Designing a minibinder against a bacterial HNH nuclease domain-containing protein

Our target is a bacterial HNH nuclease domain-containing protein, or possibly one domain of it: MSEQLTTGVLDDGADARRRYVTAAVKVRLHQRLFRERVLSAYQEQCALCRLRHASLLDAAHIIPDSSSDGEPMVRNGVALCKIHHAAFDQNILGIRPDHVVQIRRDILDEVDGPMLRFGLQQMHGQKIIVPKRTEFKPDETALERRYQAFLEA

We start from this 65-residue minibinder: MKRALTEAFIDFLADRARAAYVRAGGEGDPNDFVPTFLQQPRIDEMIDRFYAIRDALFPDEEDDQ

Computed backbone of the complex, before any changes:
């Protein structure tokens, strides 16, 4: 039995692939948990428009790729309906650290139908609805960093 | 402990995905099917149910432990 090493070495590629797949499954589970925790903290309502239908809501990341930057889940999340989530991700709307919504200037100057007017333009200057417990409120530093990205877009 | 149970469930899902690929007559590497398997809505329900059960079993444990 010269080699646990021979067997181990021969299986290293297969083991690495299985670990990669296991990590992908773990990411999926963590995403579901993040969604569950954020939507629960926001009482399953969009923080902007209060739409109350979980299938139409997302848990939006404030810091999109911050694997290490804050609270693992809830404080880096905001519950948003799919339209507001997309607008947030596209920097059409921003959220100030004091929770005030800012709509990008060019969007404010447009004339279109009711979704633009009521879903976006009228949100300008409104405060998002946040959880009452401090431990679940959006992280102020994360909001500040994200808001700078919004201003520079 | 929540972490150990979660890791066992992760392995269970990966094994189930690979087995489903083979049972359906898949001829490639079963590992390549796992991401597709995970996108099914039924799997989201299964994951949500797992977390509900895990949290009921260990109500005093934090997720970050």
């Amino acid at each position: 039995m010269s080699e646990q090493l021979t067997t181990g070495v021969l299986d290293d590629g297969a083991d690495a692939r299985r670990r990669y797949v296991t990590a992908a499954v773990k990411v999926r589970l963590h995403q579901r948990l993040f969604r569950e925790r954020v939507l629960s903290a926001y009482q399953e309502q969009c923080a902007l428009c209060r739409l109350r239908h979980a299938s139409l809501l997302d848990a939006a990341h404030i810091i999109p790729d911050s694997s290490s930057d804050g609270e693992p889940m809830v404080r880096n999340g905001v519950a948003l309906c799919k339209i507001h989530h997309a607008a947030f991700d596209q920097n059409i709307l921003g959220i100030r650290p004091d929770h005030v919504v800012q709509i990008r200037r060019d969007i404010l100057d447009e004339v279109d139908g009711p979704m633009l007017r009521f879903g976006l333009q009228q949100m300008h200057g409104q405060k998002i609805i946040v959880p009452k417990r401090t431990e679940f409120k959006p992280d102020e530093t994360a909001l500040e960093r994200r808001y700078q990205a919004f201003l520079e877009a | 402990m929540k972490r150990a149970l979660t890791e066992a469930f992760i392995d269970f899902l990966a094994d189930r995905a690979r087995a489903a690929y083979v049972r359906a007559g898949g001829e490639g590497d079963p590992n390549d099917f796992v991401p597709t398997f995970l996108q099914q809505p039924r799997i989201d329900e299964m994951i949500d149910r797992f977390y509900a059960i895990r949290d009921a079993l260990f109500p005093d444990e934090e997720d970050d432990q």

The site is a helical stretch of the target from R17 to R37. It offers a largely hydrophobic strip of Y20, V21, A24, V25, L29 and L33, amid the positive charges of R17, R18, K26, R28, R32 and R37. The binder meets it with three helices.

The structures here are computed, and every verdict on binding is a prediction from a modelled interface, with nothing measured. Each mutant is made from the best design so far, the incumbent, and compared with it. Substitutions always refer to the binder.

We begin with I10→K and D44→Y. In helix 1, I10 rests against target T22, V25, K26 and L29, while D44 in helix 3 forms salt bridges with target R28 and R32. Predicted binding is sharply reduced, and no reliable bound arrangement emerges. Burying a lysine and removing the salt bridges could each be costly.

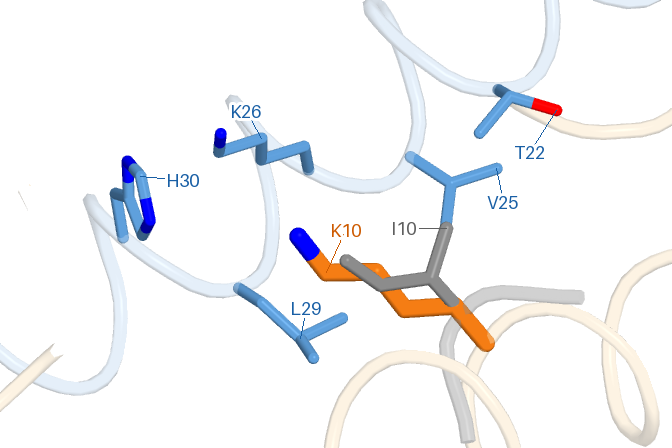
I10→K is laid onto the earlier pose, with the old side chain gray, the new one orange, and target T22, V25, K26, L29 and H30 blue. Only one of the repeated predictions is pictured each time, with dashes for its possible hydrogen bonds; only those that persist from model to model count as bonds in the text.

Next come R18→D and L38→W. Binder R18 sits near the target's own R18, and L38 in helix 2 touches target V25 and makes a backbone hydrogen bond to R28. The modelled interface deteriorates badly. The binder docks differently, with D18 against target L29 and W38 against T22 and V25. Tryptophan may be too bulky here, though we cannot separate the two substitutions.

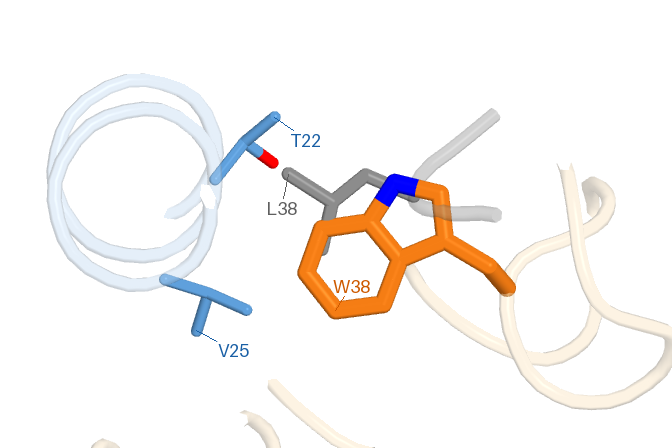
L38→W is shown with target T22 and V25, the old binder laid onto the new pose.

Now take T36→S, at a helix 2 position with no lasting target contact. Predicted binding is improved, and this becomes the incumbent. Serine makes no lasting contact either, but binder R18 now reaches target V21, and N31 and V34 reach target Y20. Meanwhile I10 leaves target T22, and D29's salt bridge and N31's packing with target R17 are lost. Removing a methyl group may let helix 2 settle differently.

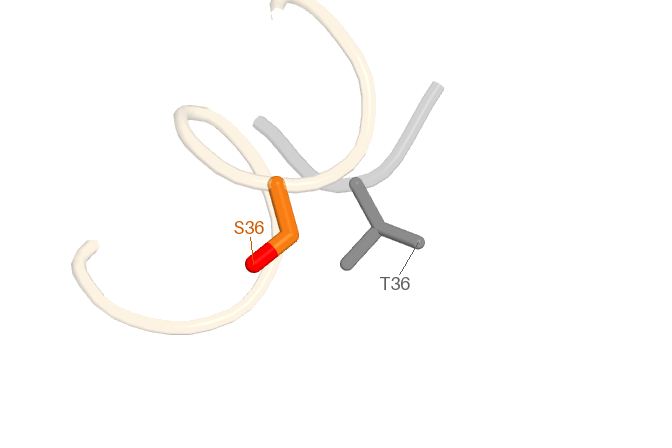
T36→S is shown with no target residue close enough to draw.

Keeping S36, we try N31→E with Y51→I. N31 in helix 2 lies against target Y20 and hydrogen-bonds to it; Y51 in helix 3 covers target L29 and L33 and hydrogen-bonds to the L29 backbone. Predicted binding is reduced. In a different pose, E31 meets target K26 and I51 meets R17, suggesting that the old contacts help hold the orientation.

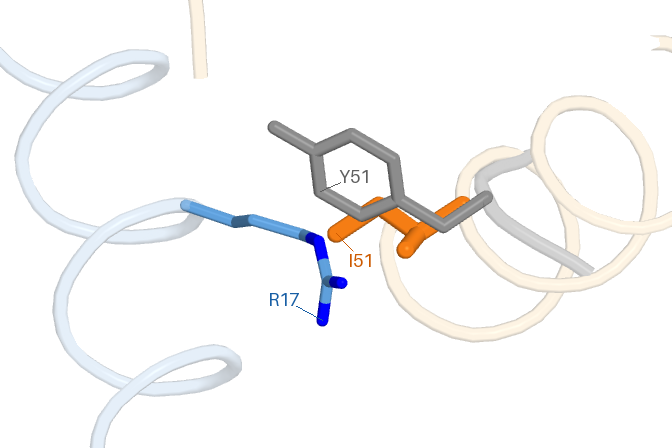
Y51→I appears beside target R17, the old binder laid onto the new pose.

What about Y51→I alone, replacing that same ring on target L29 and L33? The modelled interface deteriorates severely, and the binder finds no dependable placement. In this background, it seems to rely on the tyrosine's packing or hydrogen bond.

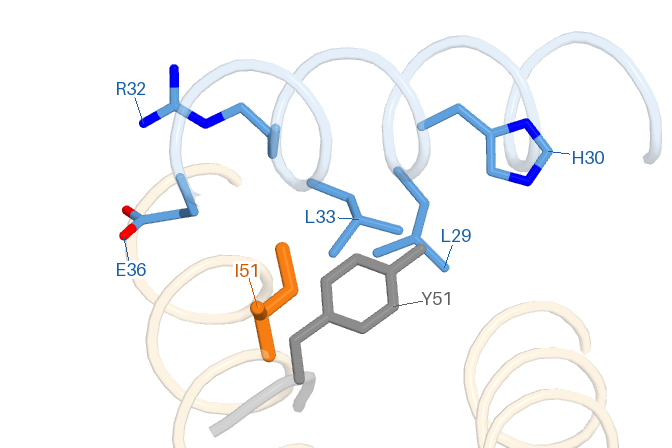
Y51→I is shown with target L29, H30, R32, L33 and E36.

Another mutant pairs N31→E with Q39→S in helix 2, where N31 engages target Y20 and Q39 only grazes target R28. Predicted binding is reduced. The binder reorients, putting E31 against target K26 and H30 and leaving S39 without a steady partner. Either substitution could be responsible.

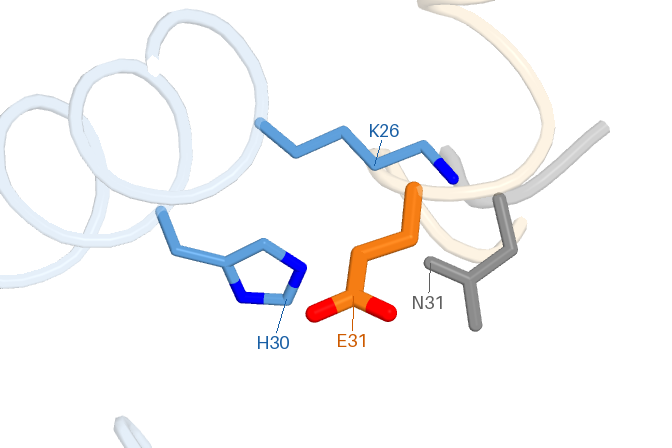
N31→E appears with target K26 and H30, the old binder laid onto the new pose.

Now consider A14→G with Y51→F. A14 in helix 1 brushes target V21, T22 and V25, and Y51 offers its hydroxyl to the target L29 backbone. Predicted binding is greatly reduced. In the new pose, G14 skims target V25 and R28, and F51 lies on R17 and V21. Glycine may loosen the helix, and phenylalanine cannot make the hydrogen bond.

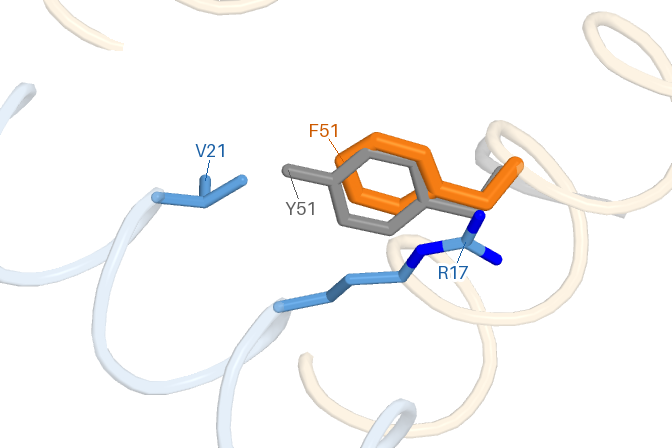
Y51→F appears with target R17 and V21, the old binder laid onto the new pose.

We turn to L38→Q and D48→N. L38 nestles against target A24 and V25, and D48 in helix 3 pairs with target R32. The modelled interface deteriorates steeply, leaving no trustworthy pose. Making a hydrophobic contact polar and neutralizing a salt bridge are both plausible causes.

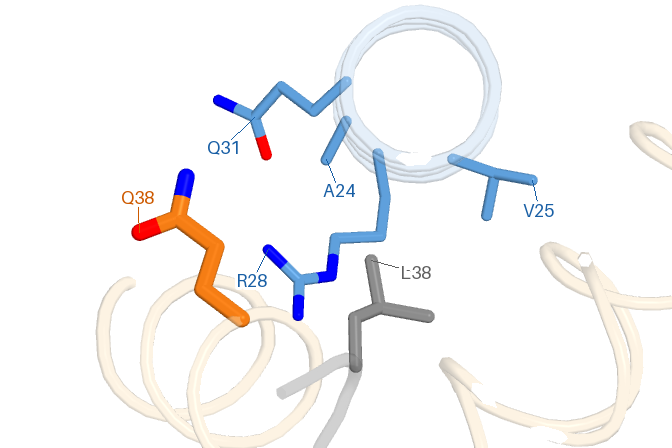
L38→Q is laid onto the earlier pose beside target A24, V25, R28 and Q31.

Here is N31→E by itself, at the contact with target Y20. Predicted binding is essentially unchanged, and the incumbent stays. The pose shifts and E31 has no steady partner, so the hydrogen bond looks dispensable. That casts suspicion on the substitutions that accompanied it earlier.

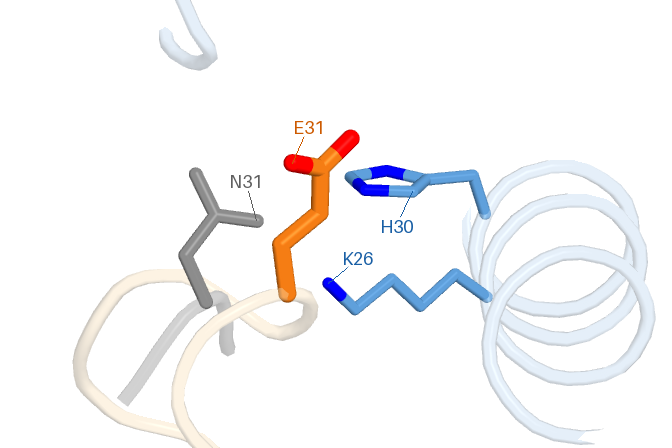
N31→E is shown with target K26 and H30, the old binder laid onto the new pose.

E7→Q changes a helix 1 residue that has no regular contact with the target. The modelled interface holds about level, and we keep the incumbent. Q7 is equally unengaged, so this charge probably matters little.

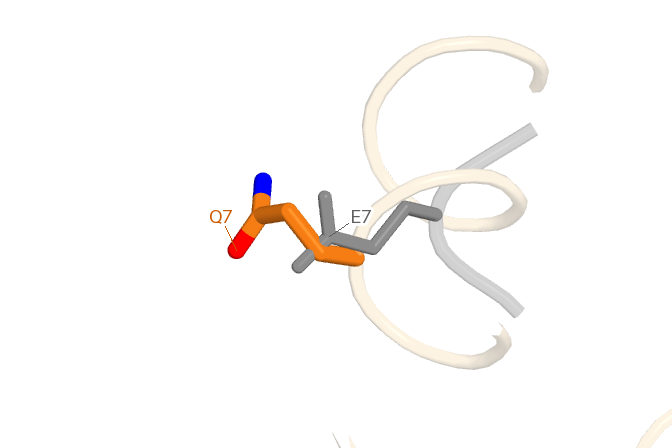
E7→Q is shown with no target residue near enough to draw.

Further along helix 1, L13→E replaces a leucine that leans on target V25. Predicted binding is strongly reduced. E13 still touches that valine, but the binder sits differently, probably because a carboxylate is a poor partner for a hydrophobic surface.

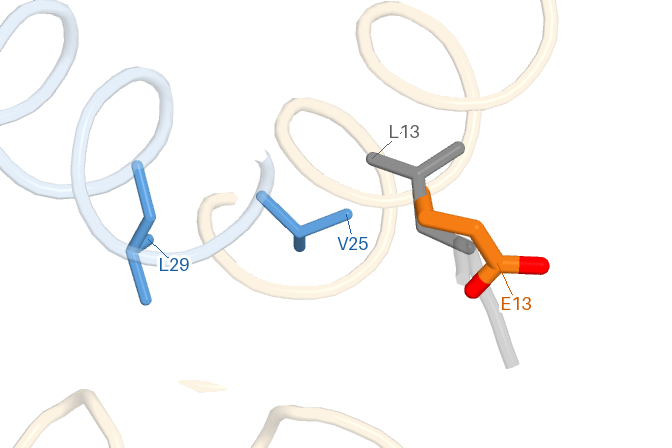
L13→E is shown with target V25 and L29.

We then combine L13→E, at target V25, with D63→E in the binder's tail, where D63 lies against target R37 in a salt bridge. The modelled interface deteriorates. With the pose changed, E13 hardly reaches V25 and E63 has no stable contact. The contacts do not explain why the loss is smaller than with L13→E alone.

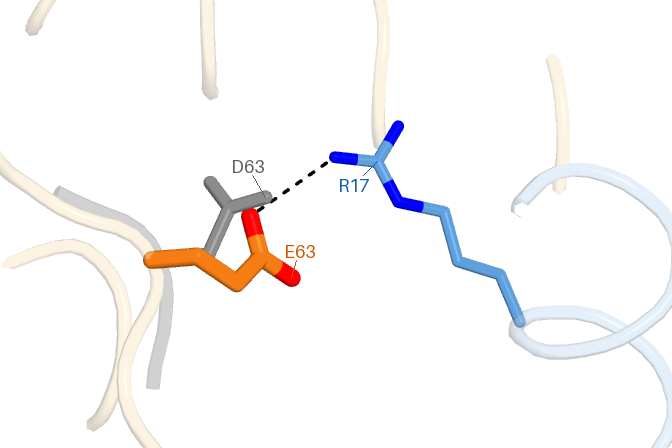
D63→E appears with target R17, the old binder laid onto the new pose.

The next mutant carries A19→R and Y51→I. A19 in helix 1 has no steady target contact, while Y51 holds target L29 and L33. The modelled interface improves, giving us a new incumbent. I51 loses the hydrogen bond but fits against target L29, R32 and L33; binder D63 gains target L33, and F9 loses L29. Since Y51→I alone fares so poorly, R19 makes the difference in this pairing, yet it has no steady contact itself. It might act through the binder's own fold, but the contacts cannot tell us.

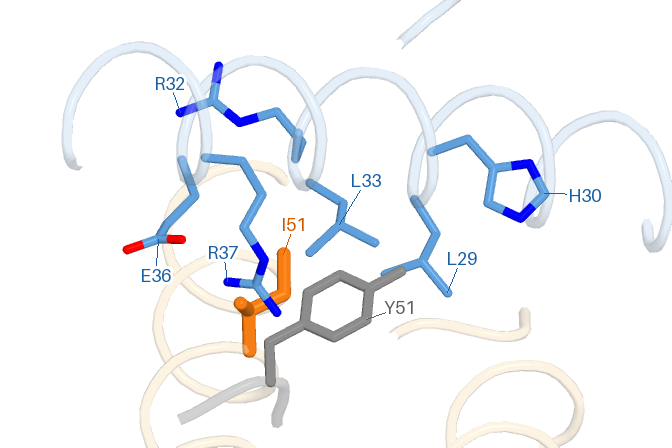
Y51→I is shown with target L29, H30, R32, L33, E36 and R37.

Carrying R19, S36 and I51 forward, we try Q39→S with E45→R. Q39 lightly touches target R28, and E45 in helix 3 has no lasting target partner. Predicted binding is heavily reduced. The pose changes, and neither new residue engages the target steadily, so the contacts give no clear reason.

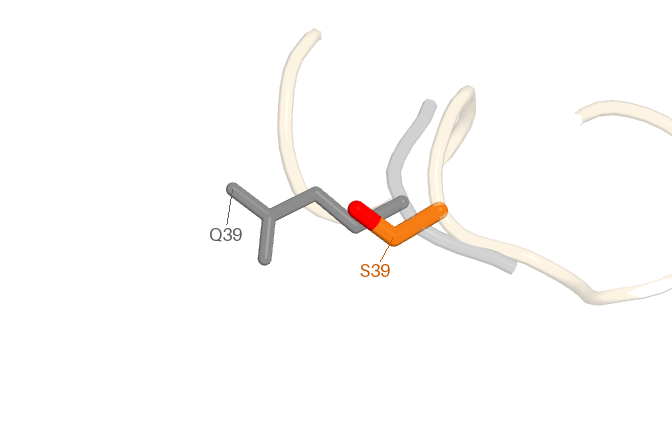
Q39→S is shown with the old binder laid onto the new pose and no target residue nearby.

And Q39→S alone, at that glancing contact with target R28? Again the modelled interface deteriorates sharply. The binder docks differently, with S39 unengaged, so this substitution is enough to do the damage. Glutamine may support the local shape of helix 2 in a way its faint contact does not reveal.

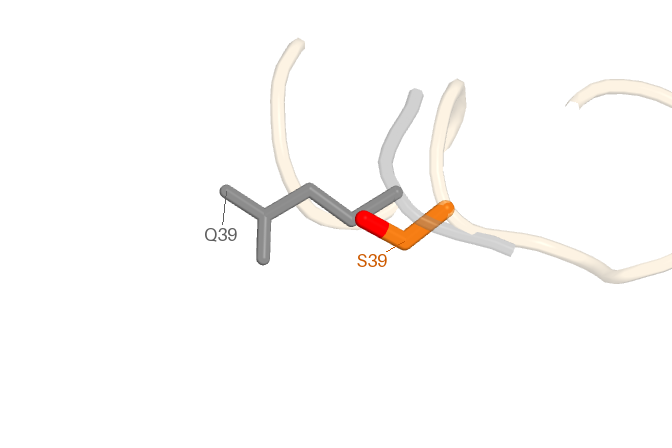
The single substitution Q39→S appears with the old binder laid onto the new pose and no target residue nearby.

Now we pair L13→I with Q39→E, changing the residues beside target V25 and R28, respectively. Predicted binding is much reduced. I13 keeps V25, but E39 forms no steady contact despite its complementary charge. The pose shifts, and binder R18 leaves target R18 and V21. Either the altered branching or the new charge might disturb the fit.

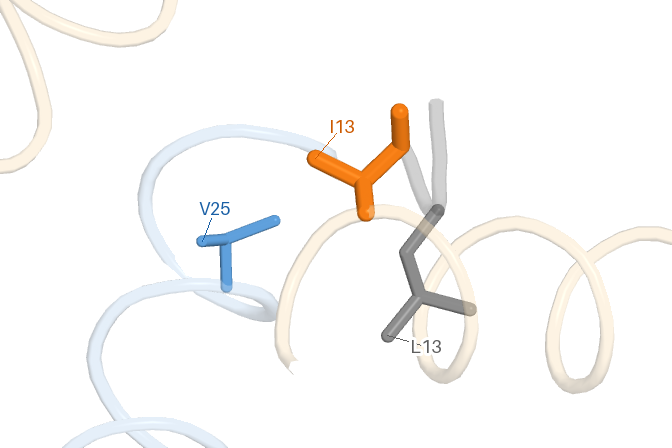
L13→I is shown with target V25.

With I51→F, we replace the isoleucine lying against target L29, R32 and L33. The modelled interface deteriorates. F51 lands on target R17 and V21 in a different pose, as it does in the earlier phenylalanine mutant. The ring may fit the original patch less well than isoleucine does in this background.

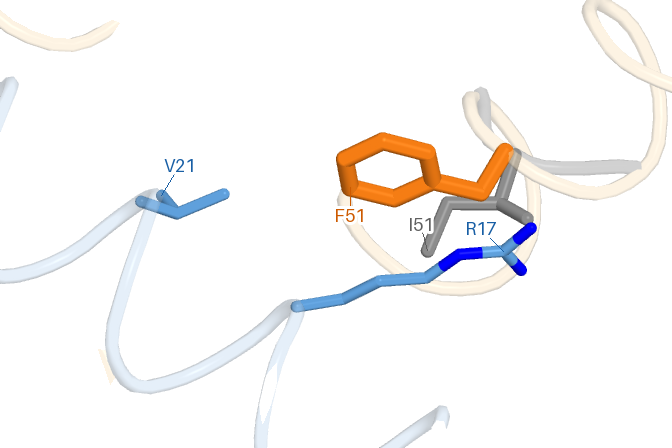
I51→F appears with target R17 and V21, the old binder laid onto the new pose.

The best design therefore carries A19→R, T36→S and Y51→I. Its interface is modelled with confidence, and predicted binding is greatly improved over the start.

Here is its sequence: MKRALTEAFIDFLADRARRAYVRAGGEGDPNDFVPSFLQQPRIDEMIDRFIAIRDALFPDEEDDQ

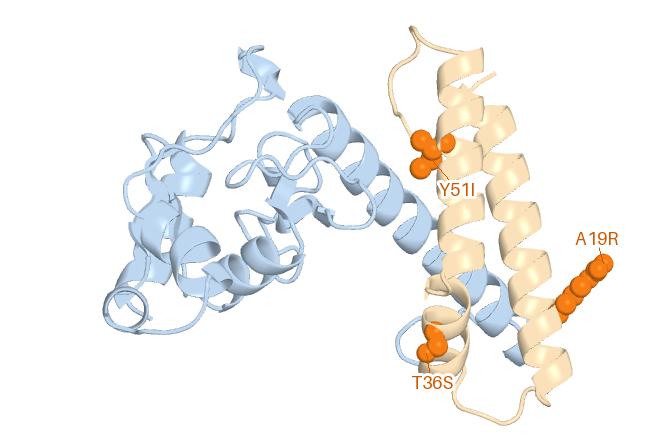
The final complex shows the target in pale blue, the binder in pale orange, and the side chains changed by A19→R, T36→S and Y51→I as orange spheres.

So what does this target want? The predictions favor aliphatic side chains along its hydrophobic strip: binder I10, L13 and L38 around target V25, V34 on target Y20 and V21, and I47 and I51 around target L29. Beside these, the favored design sets acids against arginines, with binder D44 at target R28 and R32, D48 at R32, and D55 and D63 at R37. Most of these positions are never varied alone, so their individual importance is inferred.

The predictions also favor serine at binder position 36, glutamine at 39, and isoleucine at 51 when arginine at 19 accompanies it. They argue against an acid at 13, serine at 39 and phenylalanine at 51. On the weaker evidence of paired substitutions, they also discourage polar or oversized residues in the hydrophobic contacts, and removal of the acids facing target R32.